# Substitutions in a minibinder against a MaoC-like dehydratase domain

The surface covered by the binder combines a group of helices, rich in aromatic and aliphatic side chains, with the exposed edge of a β-sheet and its neighbouring loops. It belongs to the N-terminal MaoC-like dehydratase domain of a bacterial protein. The 67-residue binder pairs a short strand with the sheet and lays two helices and a tail across the rest. All structures and outcomes described here come from computational prediction, with no laboratory measurement behind them.

Target sequence: MIPIEQMQELVGYRFPSGTYKIEHWENYLLTEATAGEHFSSAYAHPSFLFHAPLAAVGLSYQEIFDLCGAESADAVRAGEYDWEIFRTLEEGIQYQAQGQILSVERKAGKRAGVFDAVVFAIELSDTTGVAARVTNTWLFLRTESGPGRRSN

Starting binder: QRYRIDKETMEIMIKRAEKAIENLKEKLKSEDGPNKEKIKKMLEILKAQLIMLKRMLKTYKEFGFDF

Here is the predicted structure of the unmutated complex.
């Protein structure tokens, strides 16, 4: 099991800075596929808050899993997603992303054993300031015999 | 405006993502022009989203909302 002191060194880790632009074709396809209303506004489908922040910081999910010492992809869970929307995202705007690990806490679940809760936030900004902040909690199961883990 | 994803919202988003993936797979079958790669890219985005939503559902089943 990875030492908690090693995990605590991640607090304050700053993700690589990057940018993301929601293209019209992306927004059109997502809206059509999810049976949303097509409209004339440039507003982005709200579910882009799953994708755009992580795509913009330039780390893959696997790179973040590795950073957090994931024992396997099956040992990763997603906890709370907390989204603050100050202005609706729009197609065609190039957002700057800045992200940071805010906290790491080792806990014990009733059925899942020991896990690390890693909270990170990513802000998407335009020329007028922060448009949105996503604060996500990912959970990393930590056990010698963690749930469902039997392979050598 | 602040938004937090609860269990009912997770289940709705999973169903919507699954339906969106199926809709795009059907669209891809008939696409042989320049939009083919755009559809494939959107499928990759939605599949990654679906996996994370399912990880959220596993959290609920294993931990409840007390973590």

Each mutant is compared with its parent, the best design up to that point. Residues spelled out in full belong to the binder, and three-letter names such as Phe50 denote the target.

## 1. Positions 2, 4, 42 and 45

The first mutant changes arginine 2 to lysine, arginine 4 to tyrosine, methionine 42 to tyrosine and isoleucine 45 to aspartate. Both arginines form salt bridges with Asp82, the methionine rests on Glu26, Leu29 and Leu30, and the isoleucine on His51. Due to these substitutions, the predicted interaction is severely undermined.

The salt bridges vanish, and tyrosine 42 leaves the leucines for Trp25 and Glu26. Lost charge pairing and poorer hydrophobic cover probably both contribute.

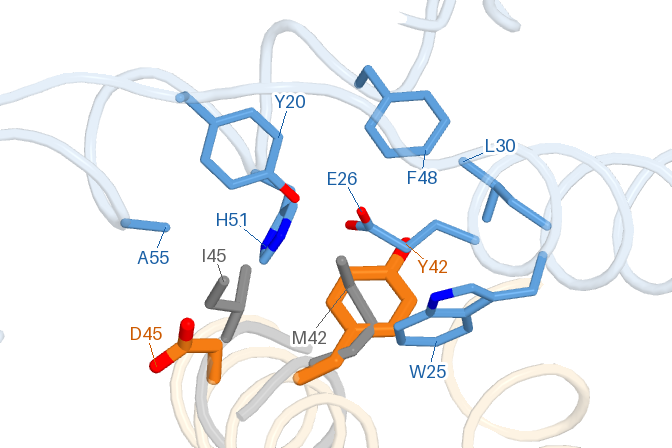
Methionine 42 to tyrosine and isoleucine 45 to aspartate near Trp25, Leu30 and His51, with the old binder laid onto the new pose (old side chains gray, new orange, target blue). In every panel, a dashed line is a polar contact in that particular model; the text follows the consensus of the predictions, so the two can differ.

## 2. Positions 2, 19, 48 and 53

Here the substitutions are arginine 2 to leucine, lysine 19 to isoleucine, alanine 48 to glycine and leucine 53 to phenylalanine. The arginine pairs with Asp82 and the leucine contacts Phe50, while the lysine and alanine only graze Ala33 and Tyr61. This variant roughly keeps its predicted affinity and is not adopted.

Phenylalanine 53 still meets Phe50, but leucine 2 hardly reaches the sheet. The salt bridge at position 2 seems dispensable, unless other changes offset its loss.

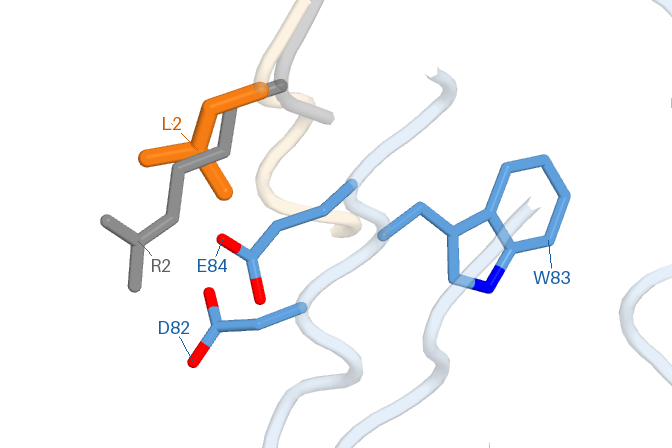
Arginine 2 to leucine beside Asp82, Trp83 and Glu84.

## 3. Positions 5, 24, 38 and 41

This mutant takes isoleucine 5 to methionine, leucine 24 to arginine, lysine 38 to methionine and lysine 41 to glutamate. The isoleucine sits among Phe50, Tyr81 and Trp83, the leucine against Ala33, and both lysines along Trp25. Together, the substitutions are predicted to weaken binding sharply.

No reliable pose emerges, so the new contacts cannot be read and the cause remains open.

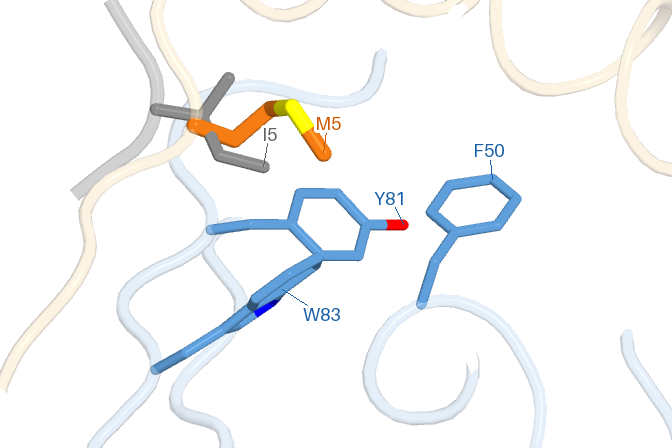
Isoleucine 5 to methionine with Phe50, Tyr81 and Trp83.

## 4. Positions 1, 24, 49 and 67

Leucine 24 to arginine is now combined with glutamine 1 to leucine, glutamine 49 to leucine and phenylalanine 67 to tyrosine. In the parent these positions touch Ala33, the Ile85 backbone, Phe50 and a patch around Phe115 and Leu139, respectively. With this combination, the modelled interaction is greatly undermined.

Again the binder cannot be placed with confidence. Suspicion falls on arginine 24, which is shared with the previous mutant.

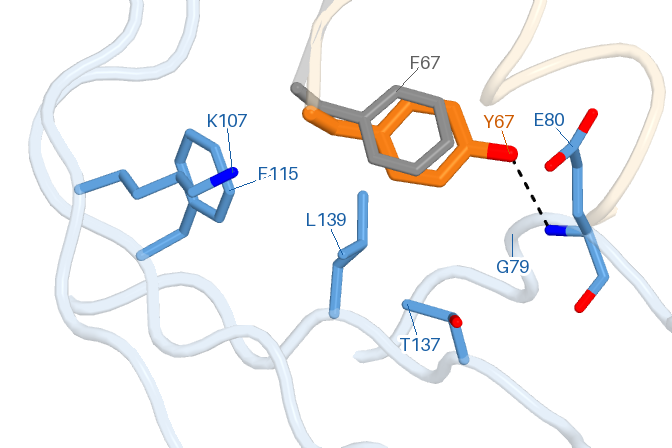
Phenylalanine 67 to tyrosine near Gly79, Phe115 and Leu139.

## 5. Positions 19, 20, 55 and 58

The substitutions are lysine 19 to leucine, alanine 20 to leucine, arginine 55 to tyrosine and lysine 58 to methionine. Positions 19 and 20 face Ala33, and lysine 58 lies against Arg77. Arginine 55 contacts Phe65, Val76 and Arg77 and hydrogen-bonds to the Ala73 backbone. The variant loses much of its predicted affinity.

The pose shifts: leucine 20 reaches Leu29 and Leu30, leucine 24 leaves Ala33, and tyrosine 55 lacks the hydrogen bond. Added bulk at position 20 may displace the first helix.

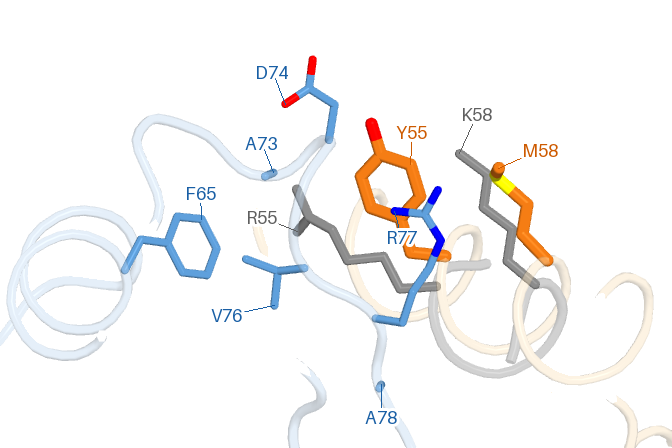
Arginine 55 to tyrosine and lysine 58 to methionine near Ala73, Asp74 and Arg77.

## 6. Positions 52, 55, 59 and 63

The second helix receives methionine 52 to leucine, arginine 55 to methionine, threonine 59 to alanine and phenylalanine 63 to leucine. Methionine 52 contacts Tyr61 and Trp138, and the phenylalanine Ala112, Phe115 and Leu141. The arginine and threonine hydrogen-bond to the backbone of Ala73 and Ala78, respectively. These changes are expected to weaken binding.

Leucine 52 and methionine 55 find additional packing, but both original hydrogen bonds disappear. A new backbone bond from position 55 to Ala78 apparently does not compensate.

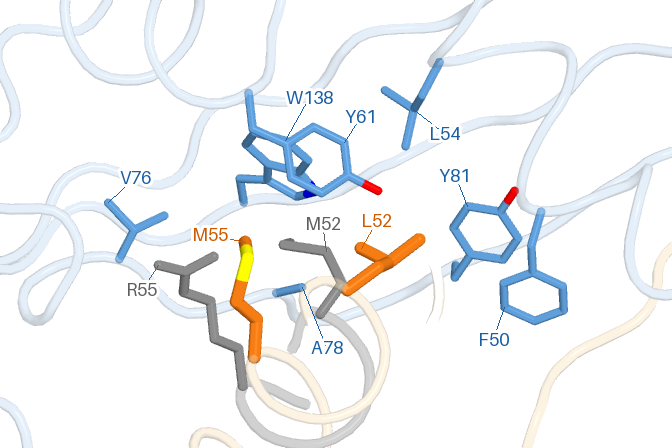
Arginine 55 to methionine and methionine 52 to leucine among Tyr61, Ala78 and Trp138.

## 7. Positions 1, 45, 52 and 59

Methionine 52 to leucine and threonine 59 to alanine return, alongside glutamine 1 to methionine and isoleucine 45 to leucine. The original residues touch Tyr61 and Trp138, Ala78, Ile85 and His51, in that order. As a result of the substitutions, the computed interaction is undermined.

Positions 1 and 45 keep their contacts, whereas leucine 52 only brushes its aromatic neighbours and alanine 59 has no hydroxyl to offer Ala78. The recurring pair is the likelier cause.

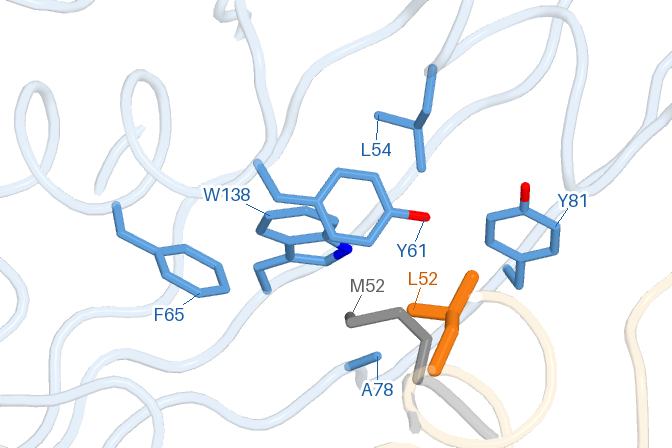
Methionine 52 to leucine near Tyr61, Tyr81 and Trp138.

## 8. Positions 27, 48, 49 and 63

This mutant carries lysine 27 to aspartate, alanine 48 to tryptophan, glutamine 49 to histidine and phenylalanine 63 to tyrosine. The lysine pairs with Glu32, the alanine grazes Tyr61, the glutamine contacts Phe50, and the phenylalanine lies on Ala112, Phe115 and Leu141. The variant suffers a large loss of predicted affinity.

Tryptophan 48 reaches Tyr61, but the Glu32 salt bridge goes, and tyrosine 63 trades Phe115 and Leu141 for Arg111. Its hydroxyl may suit that nonpolar patch poorly.

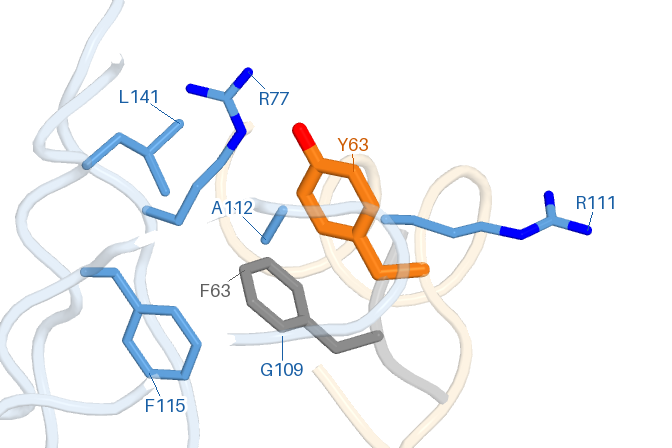
Phenylalanine 63 to tyrosine near Arg111, Ala112 and Phe115.

## 9. Positions 24 and 42

The changes are leucine 24 to arginine, at the contact with Ala33, and methionine 42 to leucine, over Glu26, Leu29 and Leu30. The pair is predicted to weaken binding drastically.

As in both earlier mutants containing arginine 24, no dependable pose is found. A long, charged side chain probably fits badly against Ala33, although it is never tested alone.

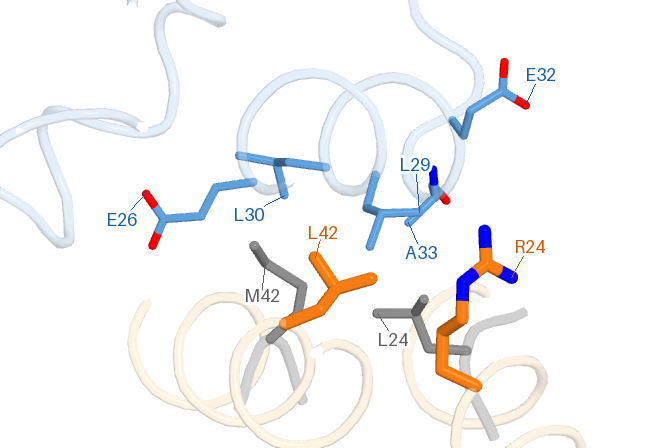
Methionine 42 to leucine and leucine 24 to arginine near Leu29, Leu30 and Ala33.

## 10. Positions 20 and 51

The substitutions are alanine 20 to glycine and isoleucine 51 to glutamate. The alanine rests against Ala33, while the isoleucine has no lasting contact with the target. Due to this pair, the predicted interaction is reinforced, and the mutant becomes the parent.

Glycine 20 only skims Ala33 and Thr34, glutamate 51 stays free, and leucine 46 gains contact with Thr34. Removing a methyl group may let the helices settle closer, but the contacts explain little.

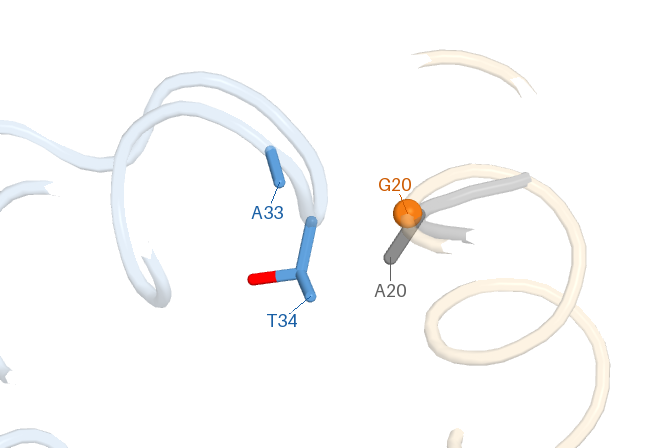
Alanine 20 to glycine opposite Ala33 and Thr34.

## 11. Positions 2, 24, 41 and 52

The new parent receives arginine 2 to tyrosine, leucine 24 to asparagine, lysine 41 to glutamate and methionine 52 to glutamine. The arginine pairs with Asp82 and the lysine with Glu26. The leucine covers Ala33, and the methionine Tyr61, Ala78 and Trp138. This variant loses predicted affinity heavily.

Glutamate 41 now faces the like charge of Glu26, asparagine 24 scarcely meets Ala33, and glutamine 52 gives up Trp138 while hydrogen-bonding to Tyr81. Repulsion and lost nonpolar packing plausibly combine.

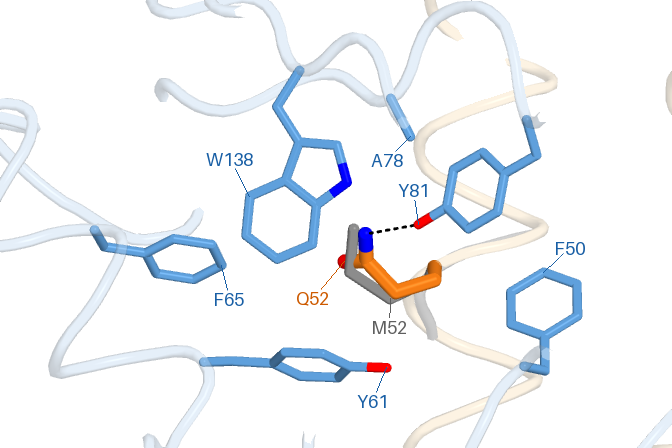
Methionine 52 to glutamine among Tyr61, Tyr81 and Trp138.

## 12. Positions 2, 4, 27 and 55

This mutant combines arginine 2 to lysine, arginine 4 to tyrosine, lysine 27 to isoleucine and arginine 55 to phenylalanine. Arginines 2 and 4 pair with Asp82, the lysine grazes Leu29, and arginine 55 hydrogen-bonds to the backbone of Ala73 and Val76. The set is expected to weaken binding greatly.

Lysine 2 retains a salt bridge, but positions 4 and 27 disengage. Phenylalanine 55 packs widely, including on Tyr61 and Trp138, yet cannot supply the hydrogen bonds, which may matter more.

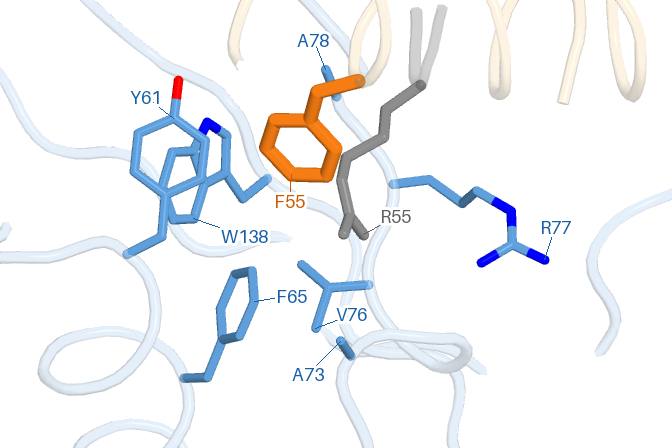
Arginine 55 to phenylalanine near Tyr61, Val76 and Trp138.

## 13. Positions 38 and 53

The substitutions are lysine 38 to phenylalanine, against Trp25, and leucine 53 to isoleucine, against Phe50. With these changes, the modelled interaction is undermined.

Both new residues keep the same partners, and leucine 46 loses Thr34. The contacts offer no clear explanation.

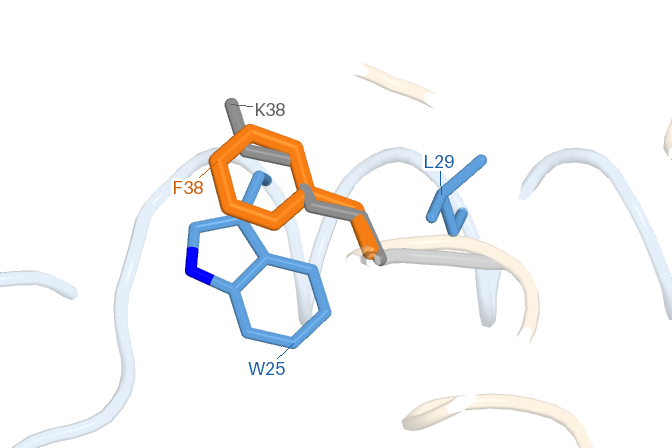
Lysine 38 to phenylalanine beside Trp25 and Leu29.

## 14. Positions 24, 38, 41 and 49

Here the mutant has leucine 24 to proline, lysine 38 to leucine, lysine 41 to leucine and glutamine 49 to methionine. The original leucine touches Ala33 and the glutamine Phe50. Both lysines flank Trp25, with lysine 41 also pairing with Glu26. The variant's predicted affinity falls steeply.

Trp25 and Phe50 remain covered, but the salt bridge is gone, and positions 23 and 24 both release Ala33. Proline probably distorts the first helix.

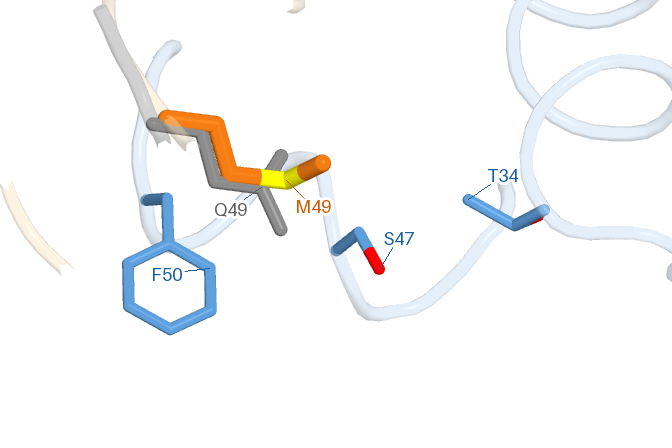
Glutamine 49 to methionine near Thr34, Ser47 and Phe50.

## 15. Positions 2, 5, 20 and 62

The changes are arginine 2 to proline, isoleucine 5 to valine, glycine 20 to alanine and glutamate 62 to isoleucine. The arginine and glutamate pair with Asp82 and Arg77, respectively. The isoleucine contacts Phe50, Tyr81 and Trp83, and the glycine skims Ala33. Together they are predicted to weaken binding severely.

Both salt bridges disappear, valine 5 falls short of Phe50, and glutamine 1 loses its backbone bond to Ile85. Proline and the shorter valine likely loosen the strand.

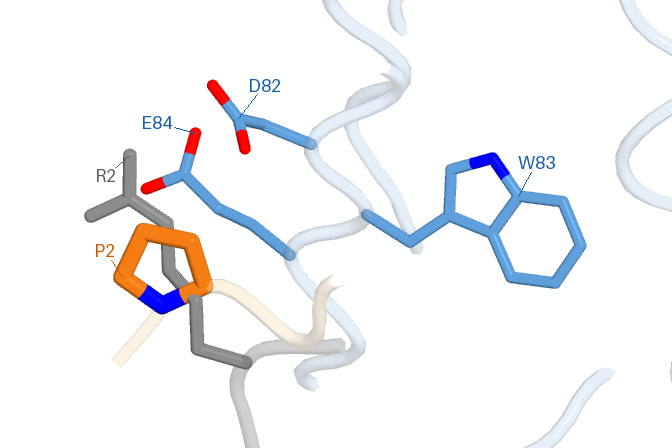
Arginine 2 to proline beside Asp82, Trp83 and Glu84.

## 16. Positions 3, 13, 63 and 65

This mutant introduces tyrosine 3 to isoleucine, methionine 13 to tyrosine, phenylalanine 63 to leucine and phenylalanine 65 to tyrosine. Position 3 lies on Trp83, position 13 on Phe50 and position 63 on Ala112 and Leu141, while position 65 has no stable partner. Owing to these substitutions, the predicted interaction is reinforced, and all are carried forward.

Isoleucine 3, a good strand former, keeps the backbone bond to Trp83 and adds packing on Ile85. Tyrosine 13 stays on Phe50, leucine 63 exchanges Leu141 for Phe115, and tyrosine 65 remains free. Better strand packing may help, but no substitution is isolated, and leucine 63 also occurs in the less favourable mutant 6.

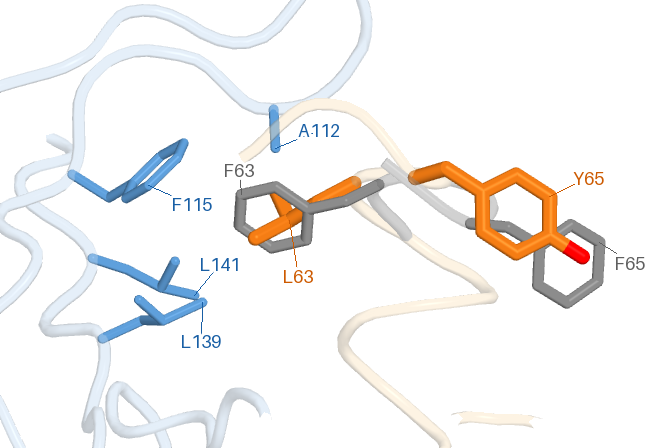
Phenylalanine 63 to leucine and phenylalanine 65 to tyrosine near Ala112, Phe115 and Leu141.

## 17. Positions 42 and 55

The substitutions are methionine 42 to alanine and arginine 55 to methionine. Methionine 42 spans Glu26, Leu29 and Leu30, and the arginine hydrogen-bonds to Ala73 and Val76 despite lying close to Arg77. The variant loses a great deal of predicted affinity.

Alanine 42 reaches only Leu29, while methionine 55 packs on Tyr61, Phe65 and Trp138 without the hydrogen bonds. Relief of the charge repulsion appears insufficient to offset these losses.

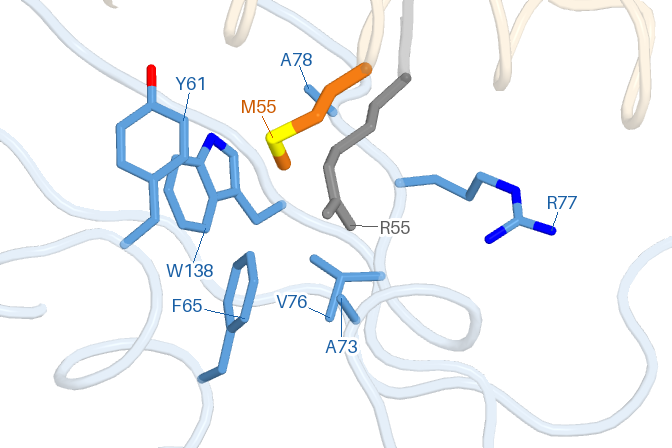
Arginine 55 to methionine near Phe65, Ala73, Val76 and Trp138.

## What the target asks of a binder

The best design is mutant 16, whose interface is confidently modelled and whose predicted binding is far better than that of the starting binder. It carries isoleucine 3, tyrosine 13, glycine 20, glutamate 51, leucine 63 and tyrosine 65.

Final binder: QRIRIDKETMEIYIKRAEKGIENLKEKLKSEDGPNKEKIKKMLEILKAQLEMLKRMLKTYKELGYDF

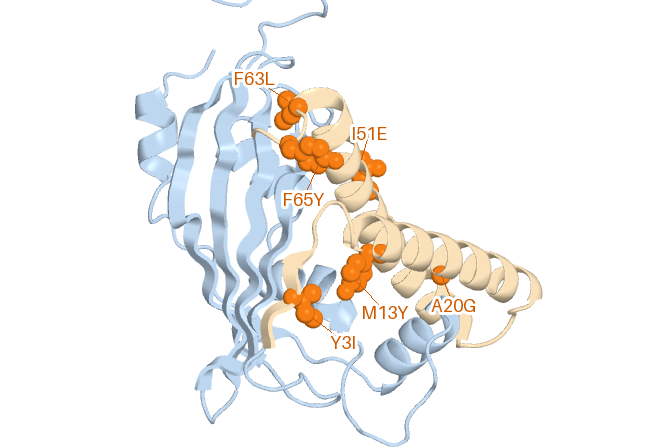
The final complex, with the target pale blue, the binder pale orange and side chains that differ from the start as orange spheres.

Because substitutions always come in groups, preferences at single positions are inferences. Along the sheet, the predictions favour a strand paired with Tyr81, Trp83 and Ile85, with isoleucine at positions 3 and 5 and arginine 4 bridging to Glu80 and Asp82. Over the target's helices, they favour tyrosine 13 on Phe50, a very small residue at position 20 and leucine 24 on Ala33. Flexible methionines suit position 42, over Leu29 and Leu30, and position 52, against Tyr61 and Trp138.

Around Arg77, the preferred pattern is polar: arginine 55 and threonine 59 bond to the target's backbone, and glutamate 62 pairs with its charge. Leucine 63 and phenylalanine 67 cover the nonpolar patch at Phe115.

The predictions disfavour charged or polar residues at position 24, proline in the strand or first helix, and acidic residues facing Glu26 or Glu32. They also disfavour replacing arginine 55 with a hydrophobic or aromatic side chain, even when it brings new packing.